Design review of a minibinder against a Sphingomonadaceae plasmid mobilization protein

Target, the plasmid mobilization protein: MARSPNKSIASSLQTLTVGARMTLDEVEKIDAAARAAHLDRSAYIRRVLKGRAIRFYPMEMLLAEAVALFSTMRISVELGRTEGLADAFDRLDALLDRMCVLSMEEPRP

Starting binder, 77 residues: SEELRKELLEILKEIKKKSKKYFKRFKDVVEKYDDDDEEYDDEVEEIIKELNEDLFEKHLKRFIKLYKKYREAEEED

Computed backbone of the complex, before any changes:
């Protein structure tokens, strides 16, 4: 069983393949855009993903999670299952921190 | 507006302060009682009931209502 990690192929950068199912029409549109940019499909996909801003979850999502967390806490007590409550309090605090950060951010110009 | 955004933040800070207070109270109950004691169940139920009434029903619902007004003001055409 000595075919474990081969250090020579893990040169200076480890890479992994990430996949997604797409329709033929979706792939054709990606390939057309890649050709227009003089990139192969992989390079184009990588560039688009790297170039897009990662957005924080919108406030609406965090509010929905908070509401669900309050409901979870209430149901846990009604069922007599309180072993998860400490974790629920920690998660609520983290959600509130994220909501505070979103509220402190200035609107985009 | 900026006044609405600041008011939203102040509500969240109050909610966070109260959440930490209820969490401390919960931790105190955990230290005081065994989890098979009737007093443990009663105290935890009281904490969560007060948490829901004080934070969720009072403050978070107020935040949600004000946030909807803020969103409508920012999206007017």
């Amino acid at each position: 069983m000595a075919r474990s990690p081969n250090k020579s192929i893990a040169s200076s950068l480890q890479t992994l393949t990430v996949g997604a199912r797409m329709t033929l029409d979706e792939v054709e549109k990606i390939d057309a855009a890649a050709r227009a940019a003089h990139l192969d499909r992989s390079a184009y996909i990588r560039r688009v993903l790297k170039g897009r801003a990662i957005r924080f979850y919108p406030m609406e999502m965090l509010l929905a999670e908070a509401v669900a967390l309050f409901s979870t806490m209430r149901i846990s007590v009604e069922l007599g299952r309180t072993e998860g409550l400490a974790d629920a309090f920690d998660r609520l605090d983290a959600l509130l921190d994220r909501m505070c950060v979103l509220s402190m951010e200035e609107p985009r110009p | 507006s900026e006044e609405l955004r600041k008011e939203l933040l102040e509500i969240l800070k109050e909610i966070k302060k109260k959440s930490k207070k209820y969490f401390k109270r919960f931790k105190d109950v955990v230290e005081k009682y065994d989890d098979d004691d009737e007093e443990y169940d009663d105290e935890v139920e009281e904490i969560i009931k007060e948490l829901n009434e004080d934070l969720f029903e009072k403050h978070l619902k107020r935040f949600i209502k004000l946030y909807k007004k803020y969103r409508e003001a920012e999206e007017e055409d």

The site is a mostly helical surface with a hydrophobic middle, including target F70, M73, L85, F89 and L96, and charged residues such as E60, R74, D93 and D97 around it. Binder helix 1 follows the target from L85 to M104, while helix 2 mainly covers target M59 to F89. All structures and effects on binding here are computational predictions, not measurements. Mutations are always in the binder.

1. Introducing R5W, K16F and I48V is predicted to lower binding sharply from the starting design. Beforehand, binder R5 hydrogen-bonds to the backbone of target S103 and M104, binder K16 forms salt bridges with target D93 and D97, and binder I48 sits among target M73, V77, L85 and F89. The candidate cannot be placed reliably on the target. Lost polar pairing and a smaller core side chain are both plausible causes.

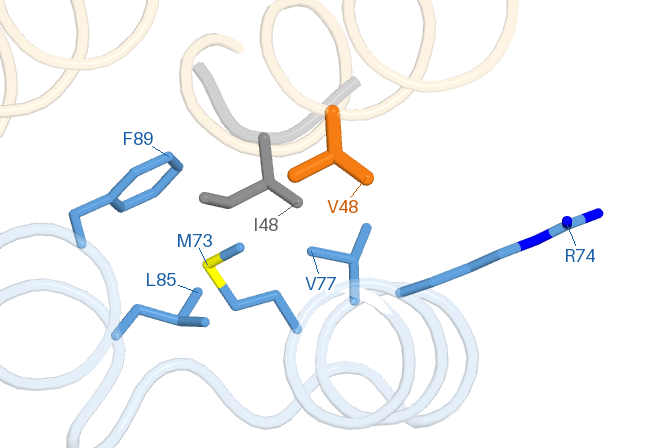
I48V beside target M73, V77, L85 and F89, with the old side chain gray, the new one orange and target residues blue. Here and below, any dashes link polar atoms that lie close in one sampled model; the text counts only contacts that most of the models share.

2. The F26Y candidate is expected to associate more readily than the starting design. This helix 1 ring still lies against target L85, A86 and F89, and its new hydroxyl reaches the backbone of target T82. Adding a hydrogen bond while keeping the aromatic packing probably explains the gain, although binder R5 loses its bond to target S103. F26Y is carried forward.

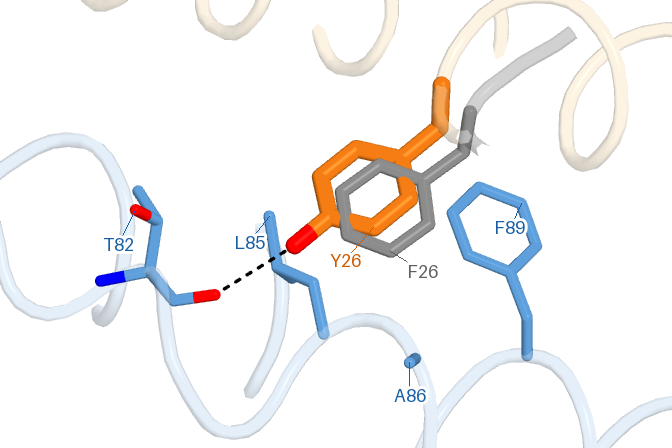
F26Y with target T82, L85, A86 and F89.

3. On this prediction, L12R with V44S would make binding much weaker. Binder L12 rests against target M99 and C100, whereas the arginine pairs with target D93 and D97 in a different binding pose. On helix 2, serine gives up the valine's contact with target T82. The new salt bridges apparently cannot make up for the lost packing, and neither mutation is kept.

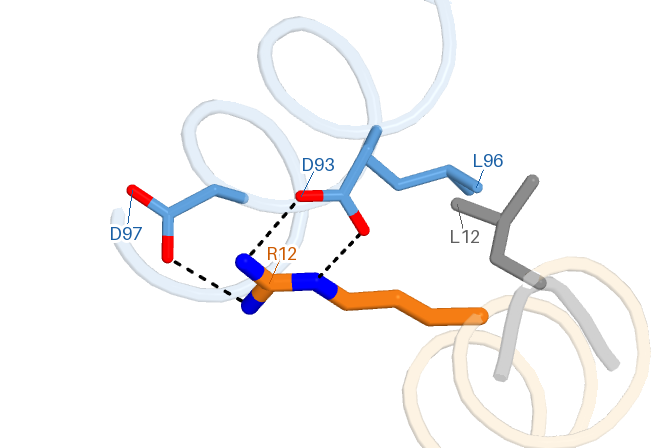
L12R near target D93, L96 and D97, with the old binder laid onto the new pose.

4. Y26H with Y70E, compared with the best design so far, is predicted to reduce affinity greatly. Histidine still touches target A86 and F89 but loses L85 and the hydrogen bond to T82. Binder Y70, on helix 2, leans on target P107, while glutamate finds no lasting partner. Both mutations remove aromatic surface, so either could be responsible.

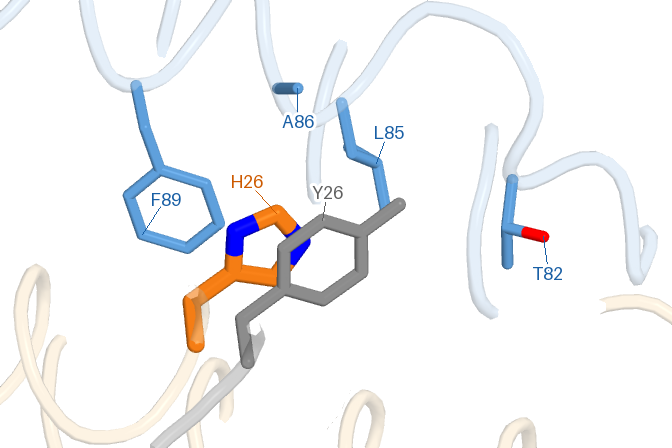
Y26H with target T82, L85, A86 and F89.

5. Introducing F56K is expected to lower binding. On helix 2, the phenylalanine covers target V67 and F70; lysine keeps F70 and hydrogen-bonds to target S71 but leaves V67. The bond from binder N52 to target R74 also goes, as does some packing by binder F23 and V44. The new polar contact seems not to repay these losses.

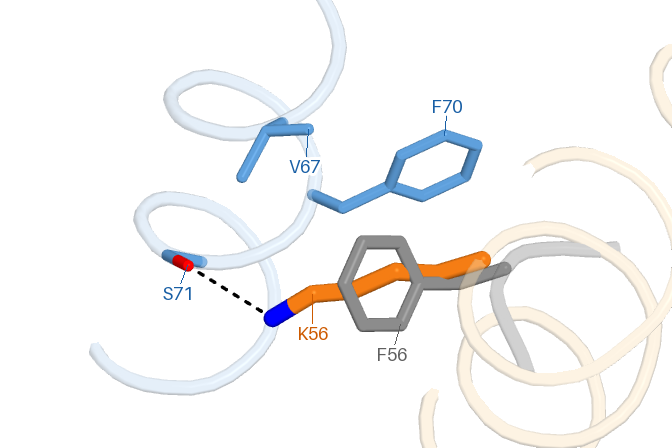
F56K with target V67, F70 and S71.

6. The candidate combining L8Q and F56K is modelled as associating more readily than the best design so far. Binder K56 again meets target F70 and S71, here close to the like charge of target R74. On helix 1, binder L8 only grazes target S103, and glutamine has no persistent contact. Since L8Q is the only difference from candidate 5, it accounts for the reversal, though the contacts do not show how. Both mutations are carried forward.

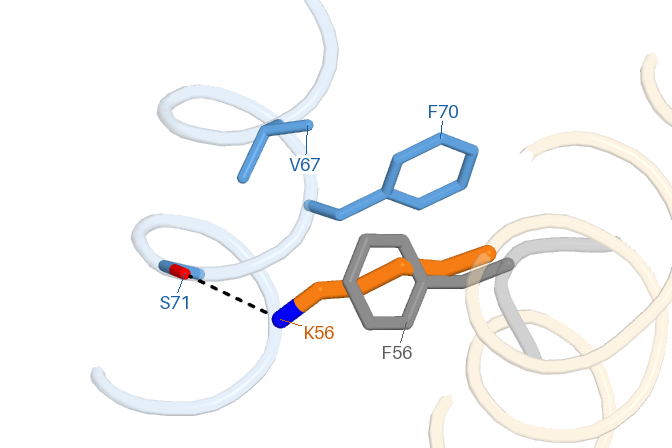
F56K in the L8Q candidate, with target V67, F70 and S71.

7. As computed, F23Q with K49L would make little difference to binding. On helix 1, glutamine keeps the phenylalanine's contact with target F89 and trades A86 for a hydrogen bond to target D90. On helix 2, leucine reaches target R74, where lysine had no stable partner. Binder N52 gains a bond to the backbone of target F70, while binder Y26 loses its bond to target T82. These exchanges may cancel, and neither mutation is kept.

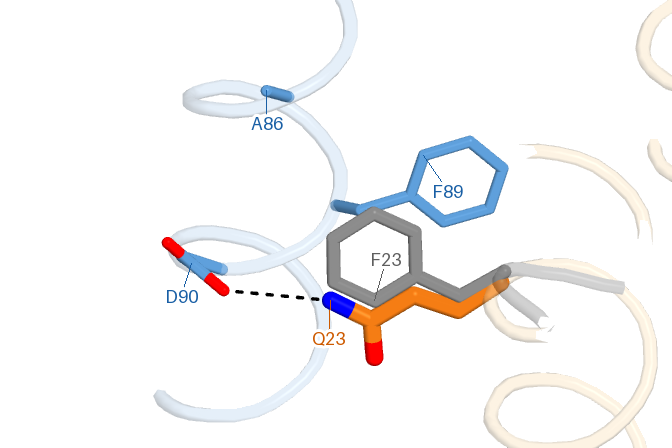
F23Q with target A86, F89 and D90.

8. R5E, L9K and L12R together are predicted to reduce affinity severely. In the best design so far, binder L9 and L12 cover target M99, C100, S103 and M104, and binder R5 bonds to the neighbouring target backbone. No dependable bound arrangement emerges for the candidate. Charges probably suit this largely nonpolar patch poorly, and a glutamate side chain cannot donate hydrogen bonds as arginine does.

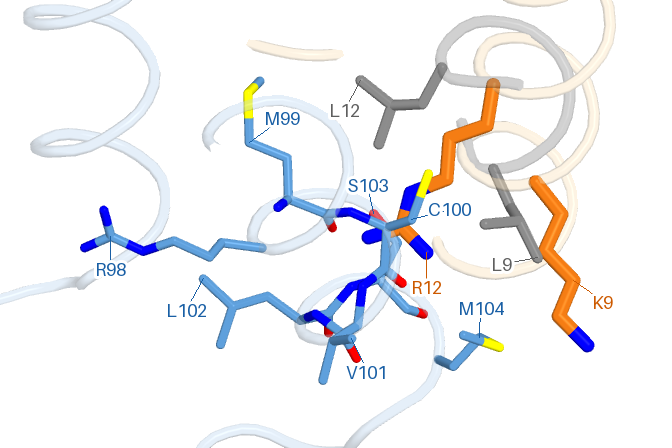
L12R and L9K near target M99, C100, S103 and M104, with the candidate laid onto the earlier design's pose.

9. Introducing D37E and D41T is predicted to leave binding about the same. Binder position 37 lies in a loop and holds no lasting target contact with either acid. Threonine at 41, on helix 2, adds a contact with target G80 that aspartate lacks, perhaps too peripheral to matter. Neither mutation is kept.

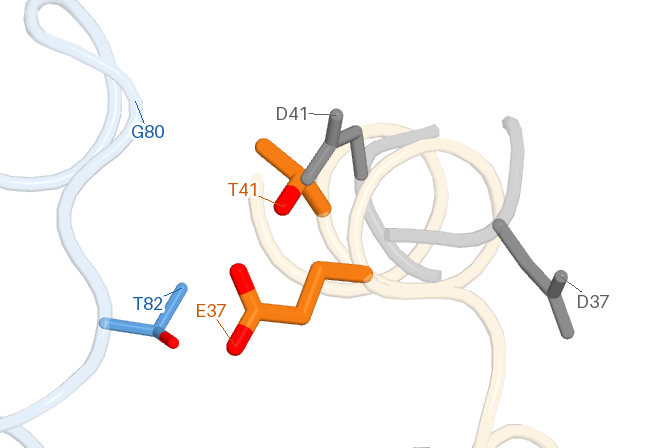
D37E and D41T near target G80 and T82, with the old binder laid onto the new pose.

10. With S19L, E45K and L51M, the binder is expected to associate more readily than the best design so far. On helix 1, serine only brushes the target, whereas leucine settles against target F89, L92 and D93. On helix 2, lysine keeps target V77 and adds E78, replacing a like charge with a complementary one. Methionine retains the leucine's partners, target F70, M73 and F89. Fuller packing and better charge matching may both help, even as the bond from binder Y26 to target T82 disappears. All three are carried forward, their shares unresolved.

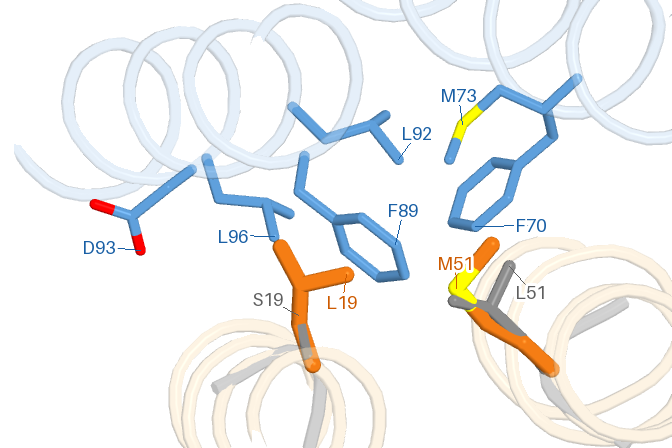
L51M and S19L with target F70, M73, F89, L92, D93 and L96.

11. On this prediction, L60Y would make binding weaker. The helix 2 leucine lies against target L63 and F70. Tyrosine bonds to the backbone of target L63 and reaches A66, V67 and M99, but leaves F70, and binder K49 slips off target R74. The larger ring may fit less comfortably despite touching more of the target.

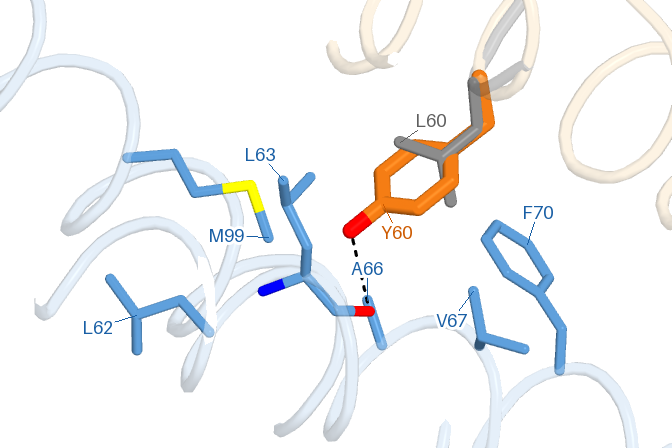
L60Y with target L63, A66, V67, F70 and M99.

12. F23Q alone, compared with the best design so far, is predicted to preserve affinity. Glutamine again keeps target F89 and exchanges A86 for a hydrogen bond to D90. Binder K20 gains a salt bridge with target D93, and binder L19 takes over from K16 against target L96. Polar contacts appear to compensate for the ring without surpassing it, so binder F23 stays.

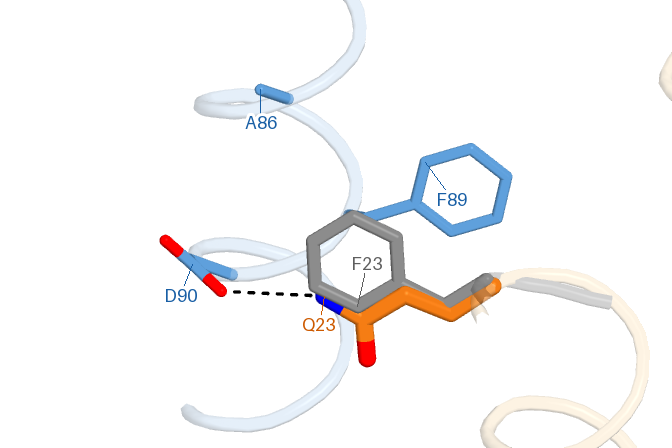
F23Q beside target A86, F89 and D90.

13. Introducing I15M and K16F is expected to lower binding drastically. Both original helix 1 residues touch target L96, and the lysine also pairs with target D93 and D97. The candidate has no trustworthy placement. Phenylalanine cannot balance those acids, and its presence in candidate 1 makes it the likelier cause, although it is not tested alone.

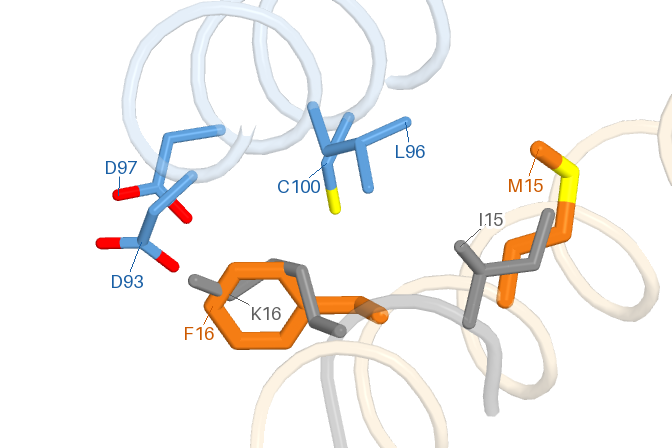
K16F and I15M with target D93, L96, D97 and C100.

14. The R5Q candidate is modelled as associating about as readily as the best design so far. Arginine bonds to the backbone of target S103, and glutamine to that of target E105 instead. A neutral hydrogen-bond donor therefore seems sufficient at this end of helix 1. Binder R5 stays.

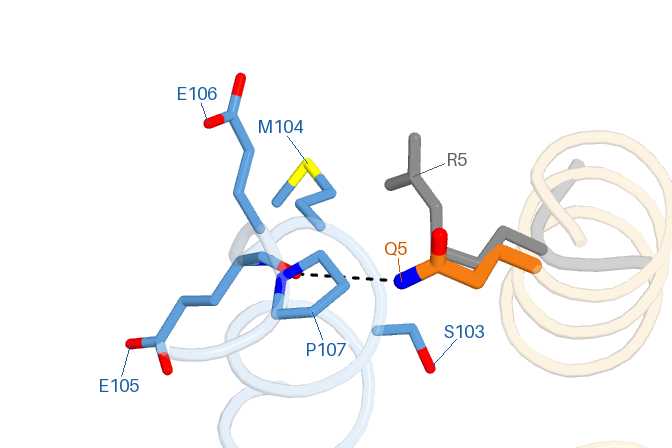
R5Q beside target S103 through P107.

15. As computed, R5Q, N52V and I64K would make binding far weaker. Binder Q5 again bonds to target E105 and is tolerated alone, which points toward the helix 2 mutations. Valine touches target F70 and R74 but loses the asparagine's bond to the F70 backbone. Lysine keeps the isoleucine's contact with target L63 while bringing a charge to that nonpolar residue. Either could be costly.

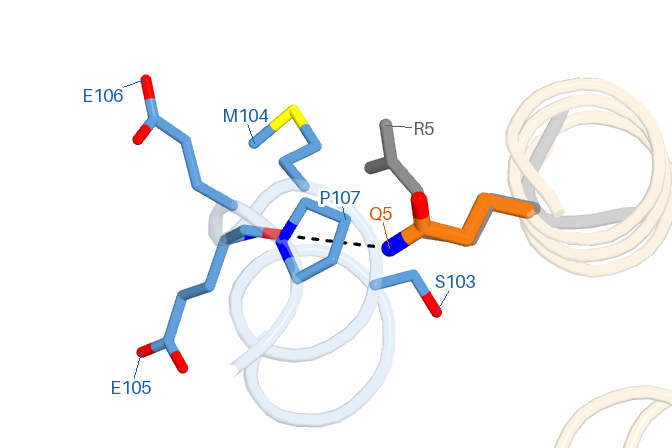
R5Q in the candidate with N52V and I64K, beside target S103 through P107.

16. F23Q with D41T is predicted to preserve the affinity of the best design so far. Glutamine once more trades target A86 for D90 while holding F89, and threonine only skims target G80, where aspartate had no steady partner. Binder K20 gains target D93, while binder K16 and K49 lose packing. The changes seem to balance, and neither mutation is kept.

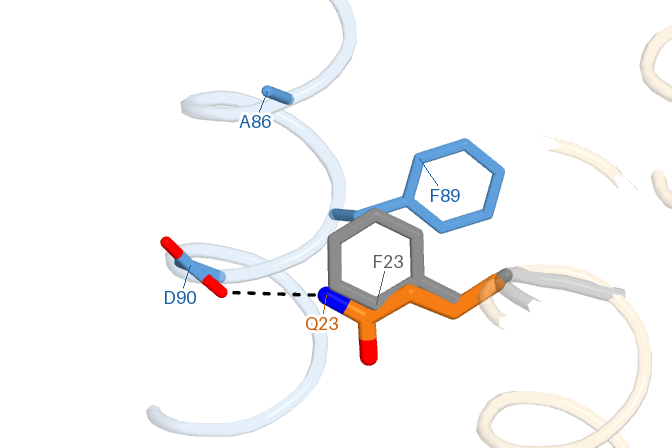
F23Q in the D41T candidate, with target A86, F89 and D90.

The best design overall is candidate 10, which carries L8Q, S19L, F26Y, E45K, L51M and F56K. Its interface is modelled with confidence, and its predicted binding is far better than that of the starting design.

Final binder: SEELRKEQLEILKEIKKKLKKYFKRYKDVVEKYDDDDEEYDDEVKEIIKEMNEDLKEKHLKRFIKLYKKYREAEEED

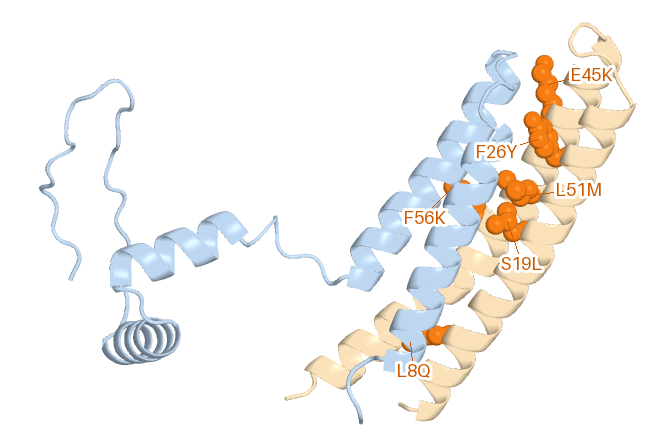
The whole final complex, with the target pale blue, the binder pale orange and side chains that differ from the start as orange spheres.

The predictions favor a hydrophobic core around target F70 and F89, supplied by binder L19, Y26, I48, M51, L55 and L60. Tyrosine is preferred to phenylalanine at binder 26, although its hydrogen bond does not persist, and leucine is preferred to tyrosine at 60. Toward the ends, they favor nonpolar residues at binder 9 and 12 against target M99, C100 and M104, and retain binder F63 and I64 against target L63.

Around that core, the favored pattern is lysine at binder 16 facing target D93 and D97, lysine at binder 45 near target E78, and hydrogen-bond donors at binder 5 and 52. Binder K56 is favored only alongside Q8, while binder 23, 37 and 41 tolerate the polar replacements tried. The predictions argue against charges at binder 9, 12 and 64, an aromatic at 16, histidine at 26 and valine at 52, though each of these warnings comes from mutations made in combination.